# Design review: a nanobody against a bacterial GIY-YIG domain-containing protein

The target is a GIY-YIG domain-containing protein from bacteria.

Target sequence: MKGYVYILASKRNGTLYTGVTRDLPRRLLEHQNDLTPGFTSRYGVKTLVWFEEFDLLTSAITREKTMKKWPRKWKLNLIEELNPEWEDISHHLHGL

Starting nanobody (VHH), numbered sequentially along the chain: EVQLVESGGGLVQAGGSLRLFCAASGFTFSSSTMAWLRQAPGKRREWVALITARGLISYAKSVKDRFTISRDNAKNTVSLQMNSLKPEDTAIYFCAKRNTSPDGSTVSWGQGTQVTVSS

Predicted starting complex, target first:
């Protein structure tokens, strides 16, 4: 059972949210449509800027817990490695 | 050792098409997330497309509906079909592979292939 760890941002170098899911396209729709009330909906943290795929959901959960404890700078470096312009990489997520 | 070798770049007229290829070796390709990025002169490297091992695909907004990423796990290749090319697509295109490590993710890069789109 696969899993995804992801980071949402409010804007370039903005507020970050780290999450985990087994269904990334569906979870992003929930965030974008404010279907899950809470931090991301209150602060407008909806832009997907990074994700990682894992073969096991349990591995993704462990990774997400670790990343939530990271200094902000480590998350910024992670994002900028493949996405230095902080583009919304959720466009046209498909194939699942 | 991870090796990524891009090919298929060249000079093309605006409105034309090119297909880029990335030959991969030195890692388990079928379990790896692969990406294409590009860098124009004087600009920062930017996102183009990504494909995961399970086939989840993501495109930059600027290339939506014009570019198609695909992978062939039997040949250890990732491809980028580029249609309706514009002068602003002119850049060096890089194949990239995400590495996973206990303390973070790193990225391996190819040497890049030049795409030049004339107006």
């Amino acid at each position: 059972m696969k899993g995804y760890v992801y980071i949402l941002a409010s804007k370039r170098n903005g507020t970050l949210y780290t999450g985990v899911t087994r269904d990334l396209p569906r979870r992003l729709l929930e965030h974008q449509n404010d279907l899950t009330p809470g931090f991301t909906s209150r602060y407008g943290v909806k832009t997907l800027v990074w994700f990682e795929e894992f073969d096991l959901l349990t591995s993704a959960i462990t990774r997400e817990k670790t990343m939530k404890k990271w200094p902000r700078k480590w998350k910024l470096n992670l994002i900028e490695e493949l996405n230095p312009e902080w583009e919304d990489i959720s466009h046209h997520l498909h194939g699942l | 050792e991870v090796q990524l070798v891009e090919s298929g770049g060249g000079l093309v007229q605006a409105g034309g098409s090119l297909r880029l290829f990335c030959a991969a070796s030195g890692f388990t390709f079928s379990s790896s997330t692969m990406a294409w990025l590009r860098q124009a002169p004087g600009k920062r490297r930017e996102w183009v497309a990504l494909i995961t091992a399970r086939g989840l695909i993501s495109y930059a907004k600027s290339v939506k509906d014009r570019f198609t990423i695909s992978r062939d796990n039997a040949k250890n290749t990732v491809s980028l079909q580029m249609n309706s090319l514009k002068p602003e697509d002119t850049a060096i295109y890089f194949c990239a592979k995400r590495n996973t490590s206990p303390d973070g993710s790193t990225v391996s890069w190819g040497q890049g292939t030049q795409v030049t789109v004339s107006s």

All structures and effects described here come from computational predictions assessed at the interface, and none is measured.

## 1. L50E

The first mutant carries L50E in CDR2, and predicted affinity decreases sharply against the starting design, which remains the baseline. The original leucine rests against the target's F51, whereas the glutamate mutant cannot be placed reliably on the target. A likely reason is that a carboxylate beside an aromatic ring gives up water without gaining a polar partner.

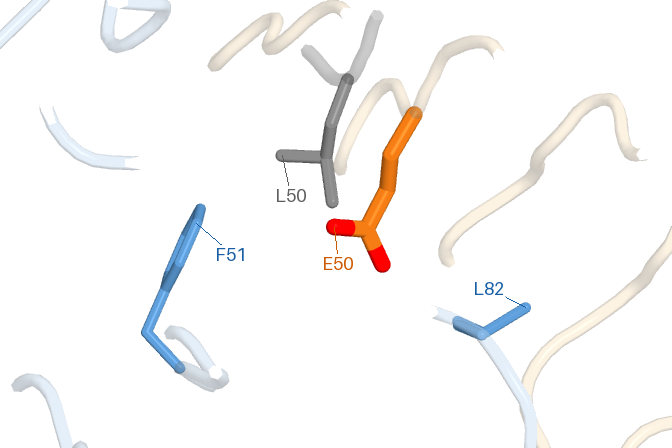
L50E near target F51 and L82, with the old side chain in gray, the new one in orange and target residues in blue. The close-ups each come from a single predicted structure, whose polar contacts are dashed; the text goes by what most predictions agree on, which may be fewer bonds.

## 2. T52L

With T52L, also in CDR2, the modelled interface deteriorates badly, and the substitution is dropped. T52 does two jobs, fitting against the target's F51 and E53 and forming a hydrogen bond to E53. Leucine is larger and has no hydroxyl. Either difference could matter, but the prediction offers no dependable complex in which to tell them apart.

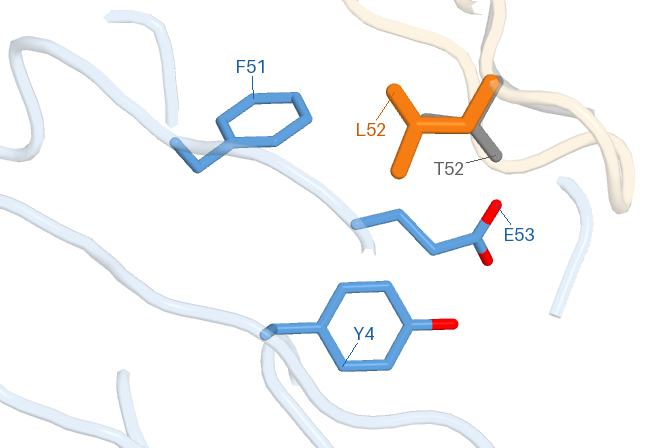
T52L shown with target Y4, F51 and E53.

## 3. R98L

R98L in CDR3 has a strongly negative predicted effect, so the baseline stands. The arginine donates a hydrogen bond to the backbone of target F51, and with leucine the model finds no convincing binding arrangement. This suggests that the position needs a polar end group, which a pure hydrocarbon side chain cannot supply.

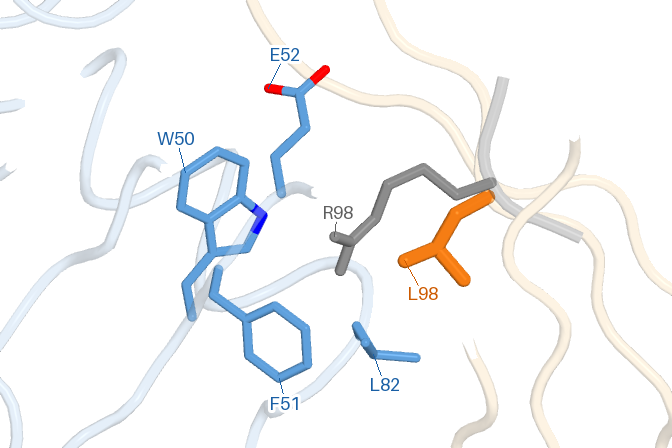
R98L among target W50, F51, E52 and L82.

## 4. T52R

Back in CDR2, T52R makes the modelled interaction much weaker and is set aside. Arginine could in principle pair with target E53, the threonine's hydrogen-bond partner, yet the nanobody's placement becomes uncertain. Since both a nonpolar and a positively charged replacement fare poorly, the space beside target F51 and E53 probably suits a small residue.

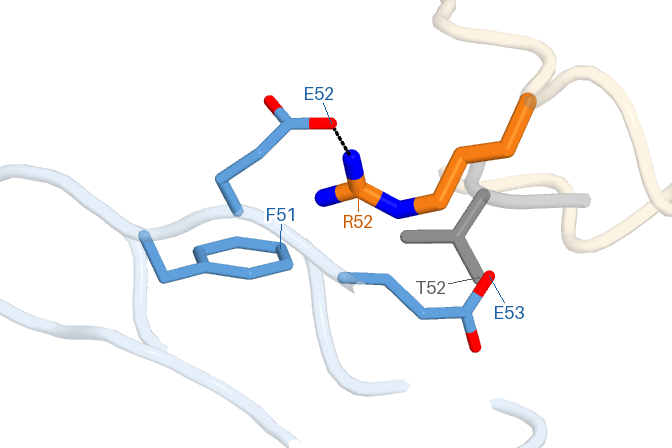
T52R beside target F51, E52 and E53.

## 5. R98Q

Predicted affinity increases greatly with R98Q in CDR3, and this mutant becomes the baseline. Glutamine keeps the hydrogen bond to the backbone of target F51 and adds contact with target L82. Further along the loop, S101 gains a backbone hydrogen bond to target R63, and S105 settles against target L78. In the framework, K64 loses its hydrogen bond to target H92, and W109 its contact with L82.

Taken with R98L, the result suggests that this site favors hydrogen bonding but has no need for arginine's length or charge. The shorter amide may let CDR3 sit more comfortably.

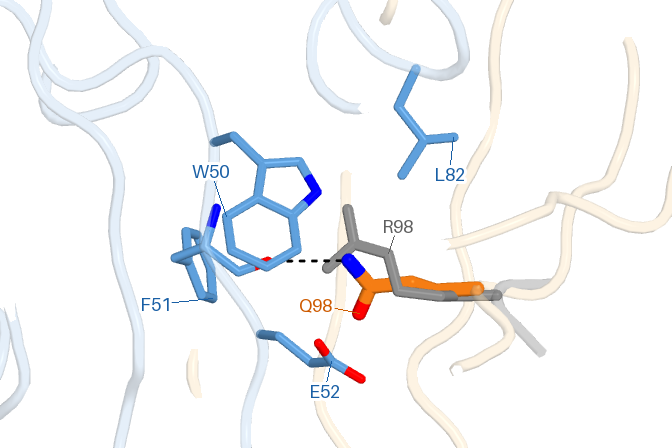
R98Q among target W50, F51, E52 and L82.

## 6. A35Y

Adding A35Y in CDR1 improves the modelled interface, and it is carried forward with R98Q. Alanine has no consistent contact with the target, while tyrosine reaches target L82, plausibly filling empty space beside that hydrophobic side chain.

CDR2 also adjusts. S58 gains contact with target I89 and L93, L56 trades target F51 for P25, and R54 no longer lies against target E53. Binder Q98 loses its hydrogen bond to the F51 backbone, so that particular bond appears dispensable.

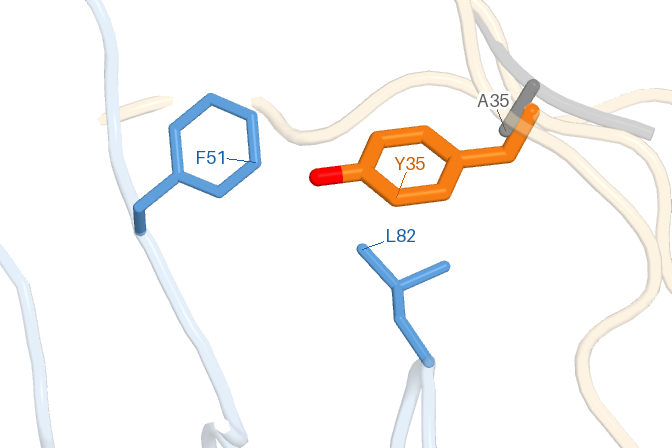
A35Y with target F51 and L82.

## 7. A53P and R54G

The neighboring CDR2 substitutions A53P and R54G leave predicted affinity about the same, and the pair is not adopted. A53 makes a backbone hydrogen bond to target E53, whereas proline, which has no backbone NH, only grazes that residue. Removing the R54 side chain gives up contact with target K2 and L96, but G54 makes its own backbone hydrogen bond to E53.

Elsewhere, binder L56 returns from target P25 to F51, and binder T100 meets target R63. The gains and losses may simply cancel.

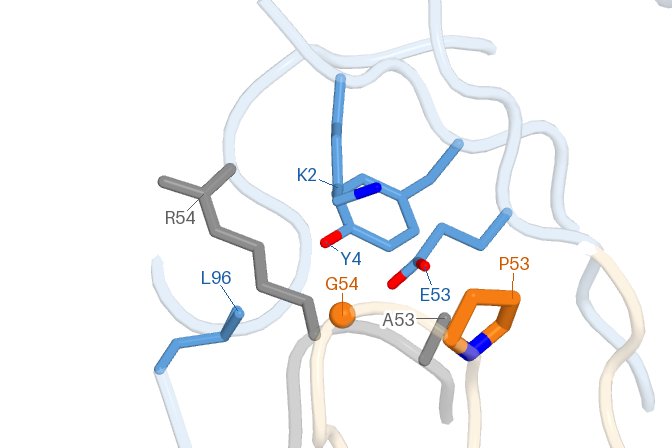
A53P and R54G near target K2, Y4, E53 and L96.

## 8. A53P and Y59N

When A53P is paired with Y59N, also in CDR2, the modelled interaction gets stronger. Both join R98Q and A35Y in the baseline. Here the proline sits against target E53, replacing alanine's backbone hydrogen bond, while position 59 makes only marginal contact with target H91 as either tyrosine or asparagine.

Binder T33 gains a hydrogen bond to target E52 as binder T100 loses one. R54 regains contact with target E53, L56 shifts from target P25 to F51, and Q98 loses its close packing with target W50. Proline may steady the loop, but neither substitution is tested alone, so the gain belongs to the pair.

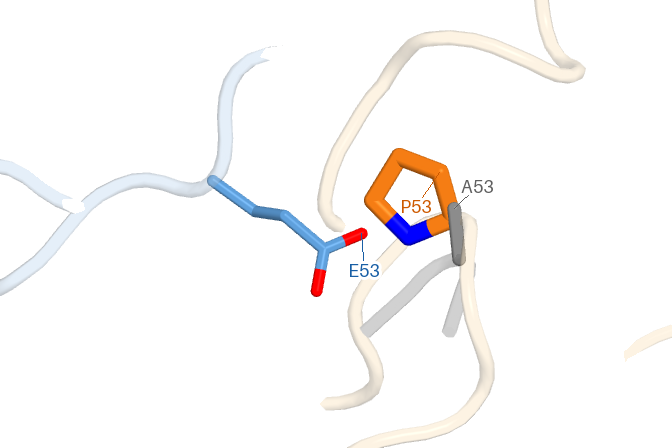
A53P next to target E53.

## 9. A96I

A96I, at the base of CDR3, has a negative predicted effect and is not kept. Both alanine and isoleucine only brush target L82, so the direct contacts explain little. Nearby, binder Q98 loses the hydrogen bonds it makes in the baseline to target E81 and the L78 backbone, and leans on target W50.

The bond to target E52 also passes from binder T33 back to T100, and binder R44 gains a salt bridge with target E80. The bulkier, branched side chain may act indirectly by disturbing Q98.

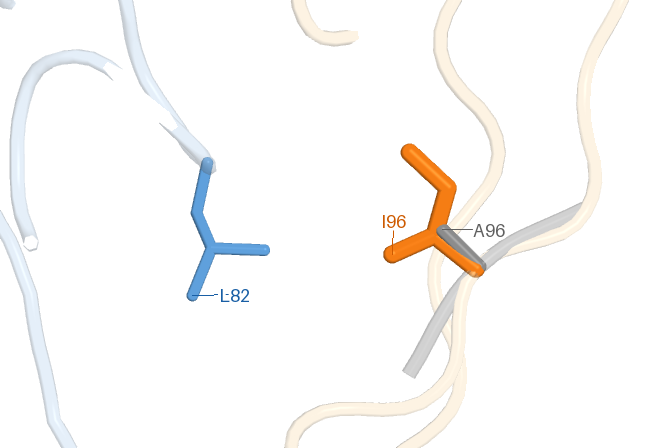
A96I with target L82.

## 10. G104S

The modelled interface deteriorates with G104S in CDR3, so glycine stays. G104 lies at the fringe of target W70 and W74, and serine has similarly faint contact with target R63. The clearer changes are elsewhere in the loop: Q98 loses its hydrogen bonds to target E81 and the L78 backbone while gaining packing with target W50, and S105 loses its bond to E81. Glycine may permit a backbone shape that keeps these bonds aligned.

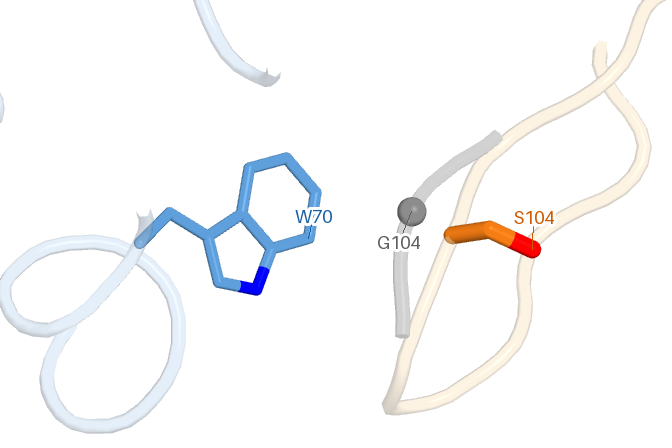
G104S near target W70.

## 11. S101D and S105R

Together, S101D and S105R in CDR3 decrease predicted affinity, and neither is retained. S101 makes a backbone hydrogen bond to target R63, but aspartate holds no lasting contact despite its complementary charge. R105 lies against target W70 and W74, giving up serine's hydrogen bond to target E81.

Binder Q98 also loses its bonds to target E81 and the L78 backbone, along with its contact with L82. The gains evidently do not compensate: a backbone hydrogen bond from G104 to target R63, a salt bridge from R44 to target E80, and packing between Q98 and target W50.

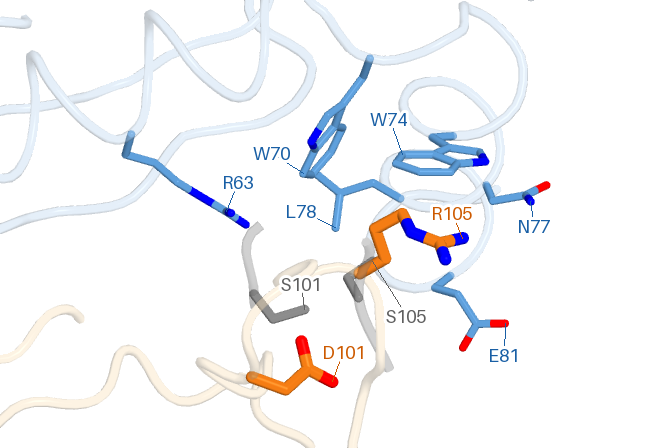
S101D and S105R with target R63, W70, W74, N77, L78 and E81.

## 12. S105R

On its own, S105R also weakens the modelled interaction, leaving the baseline in place. Arginine again exchanges the hydrogen bond to target E81 for contact with target W74. Binder Q98 loses the same links to target L78, E81 and L82, although framework residues R45 and W109 pick up contacts with E81.

S105R is therefore enough to cause a loss without S101D. Its long side chain probably keeps CDR3 from seating properly against this helix of the target.

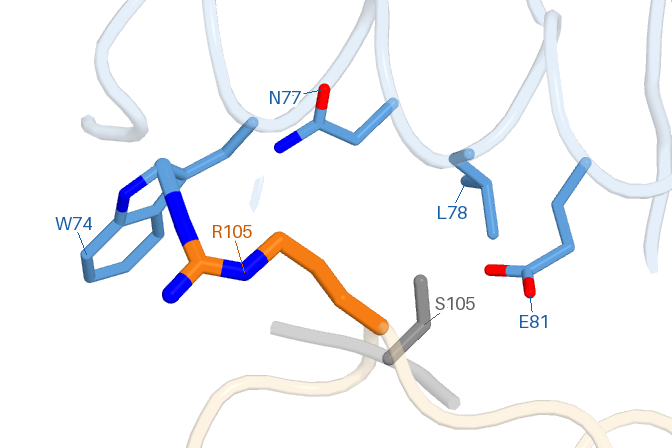
S105R alongside target W74, N77, L78 and E81.

## 13. P102V

The predicted effect of P102V in CDR3 is neutral, and the baseline keeps proline. Valine preserves the backbone hydrogen bond to target W70 and adds contact with target T66. That extra contact brings no evident benefit, which suggests that the main chain matters more here than the side chain.

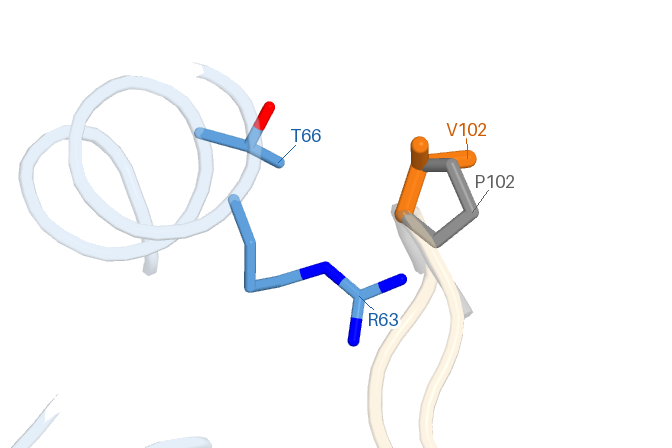
P102V near target R63 and T66.

## 14. I57H

With I57H in CDR2, predicted affinity is essentially unchanged, so isoleucine stays. The main-chain hydrogen bond between position 57 and target H94 persists. Histidine adds another bond to the H94 backbone and rests against that residue, while binder L56 loses its own contact with H94. One neighbor may largely be taking over from the other.

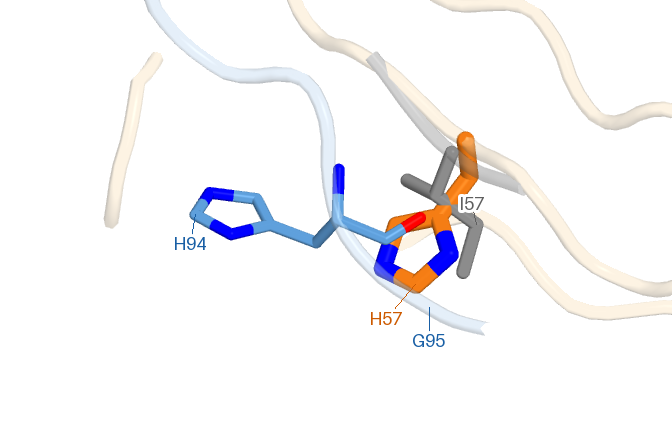
I57H beside target H94 and G95.

## 15. I57T

I57T leaves the modelled interaction about as strong as before and is not carried forward. Threonine is branched like isoleucine but smaller and polar, and it makes the same backbone-to-backbone hydrogen bond with target H94. That bond uses no side-chain atoms, which probably explains the tolerance.

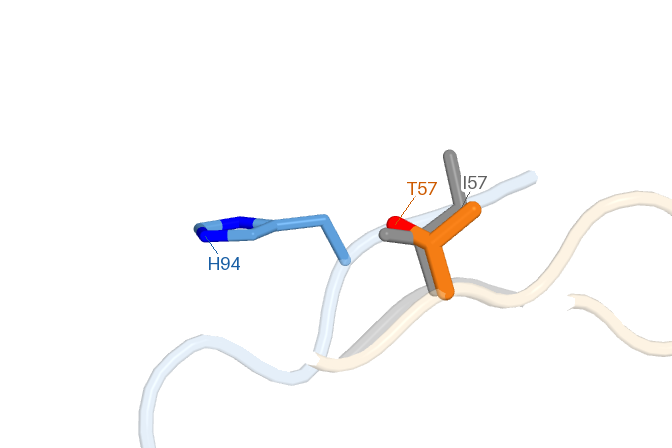
I57T next to target H94.

## 16. P102L

Predicted affinity holds steady with P102L in CDR3, and the baseline is unchanged. Like proline, leucine makes a backbone hydrogen bond to target W70, and it gains nothing further. The loop apparently does not need proline's rigid ring to present this bond.

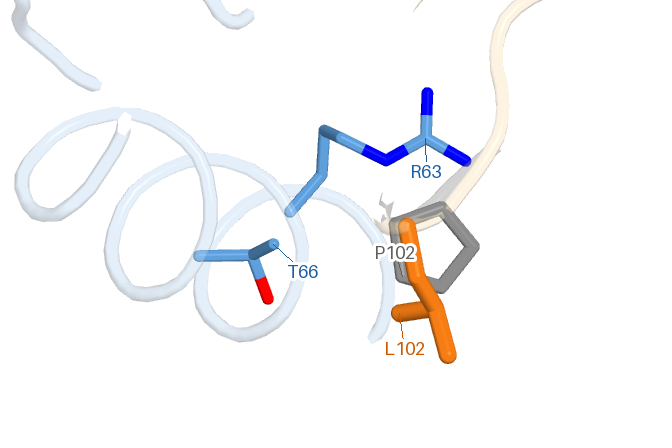
P102L near target R63 and T66.

## 17. T33R and I57Y

Combining T33R in CDR1 with I57Y in CDR2 makes the modelled interface deteriorate, and both are discarded. R33 loses threonine's hydrogen bond to target E52, instead lying along that residue and bonding to the backbone of target F51. Y57 keeps the main-chain bond to target H94 and adds packing there, while binder S58 loses contact with target I89.

The tolerance of position 57 for histidine and threonine makes T33R the likelier cause. Tyrosine is larger than either, however, and no mutant separates the two substitutions.

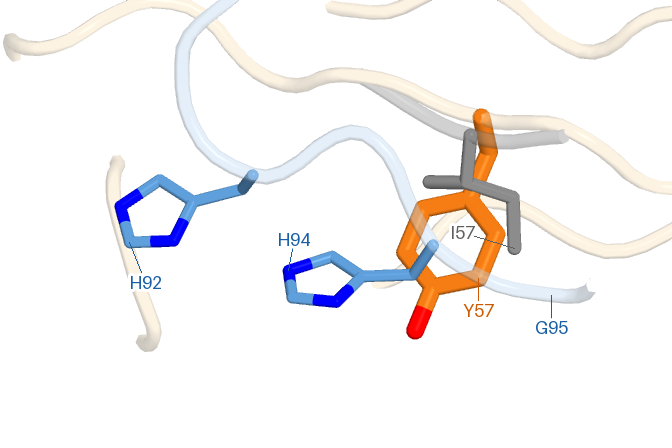
I57Y with target H92, H94 and G95.

## 18. P102T

P102T in CDR3 makes no appreciable difference to predicted affinity and is not adopted. Threonine retains the backbone hydrogen bond to target W70 and touches target T66, while binder T100 gains packing with target R63 and W70. As with valine, additional contact in this region seems to count for little.

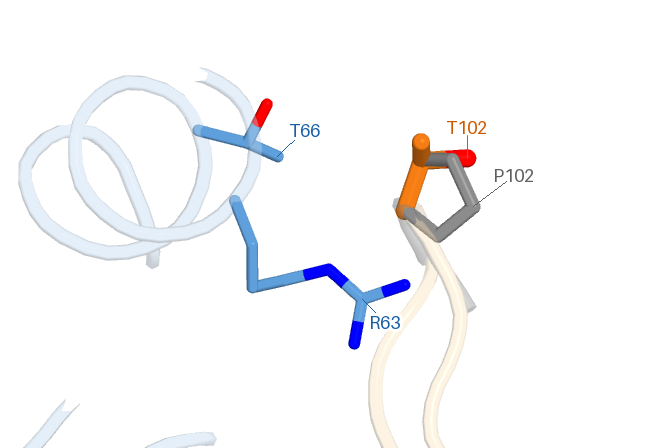
P102T near target R63 and T66.

## The resulting design

The best design overall is mutant 8, which carries A35Y, A53P, Y59N and R98Q. Its predicted affinity is far higher than that of the starting nanobody, and its interface is modelled with confidence.

Final sequence: EVQLVESGGGLVQAGGSLRLFCAASGFTFSSSTMYWLRQAPGKRREWVALITPRGLISNAKSVKDRFTISRDNAKNTVSLQMNSLKPEDTAIYFCAKQNTSPDGSTVSWGQGTQVTVSS

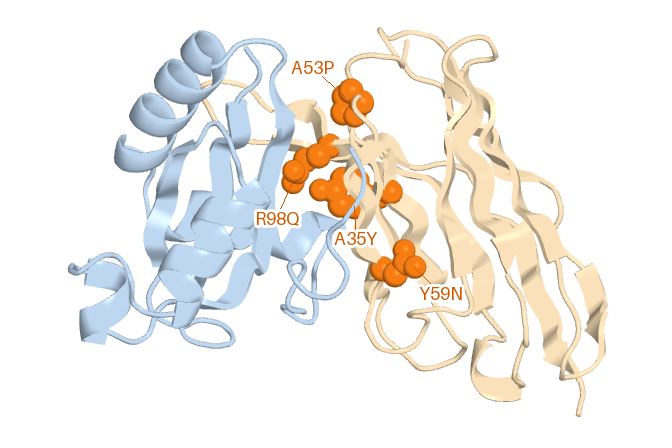
The whole final complex, with the target in pale blue, the binder in pale orange and the side chains that differ from the start as orange spheres.

## What this target wants from a binder

At the target helix bearing L78, E81 and L82, the predictions favor hydrophobic cover combined with neutral hydrogen-bonding groups. Binder Y35, L37, V107 and W109 surround L82, with tyrosine preferred over alanine at 35. Glutamine is the best residue tried at 98, where it bonds to target W50, E81 and the L78 backbone. A small polar S105 adds another bond to E81, and G104 appears to support the arrangement. Every mutant that loses the Q98 bonds to L78 and E81 has lower predicted affinity.

Along the target strand from F51 to E53, the models favor hydrophobic leucine at binder position 50 and small, hydroxyl-bearing threonine at 52. Binder T33 bonds to target E52 and is probably worth keeping, while L56 adds nonpolar cover over target Y4, F51 and L93. P53 and N59 are supported only as a pair.

Binder positions 57 and 102 contribute backbone hydrogen bonds to target H94 and W70, respectively. They accept varied side chains, but none tried alone brings a predicted gain.

The predictions argue against a negative charge at binder position 50, large residues at 52, leucine at 98, added bulk at 96 or 104, and arginine at 105. They give no support to adding a charge merely because an opposite one lies nearby, and they favor new contacts that leave the fit around target F51 and L82 intact.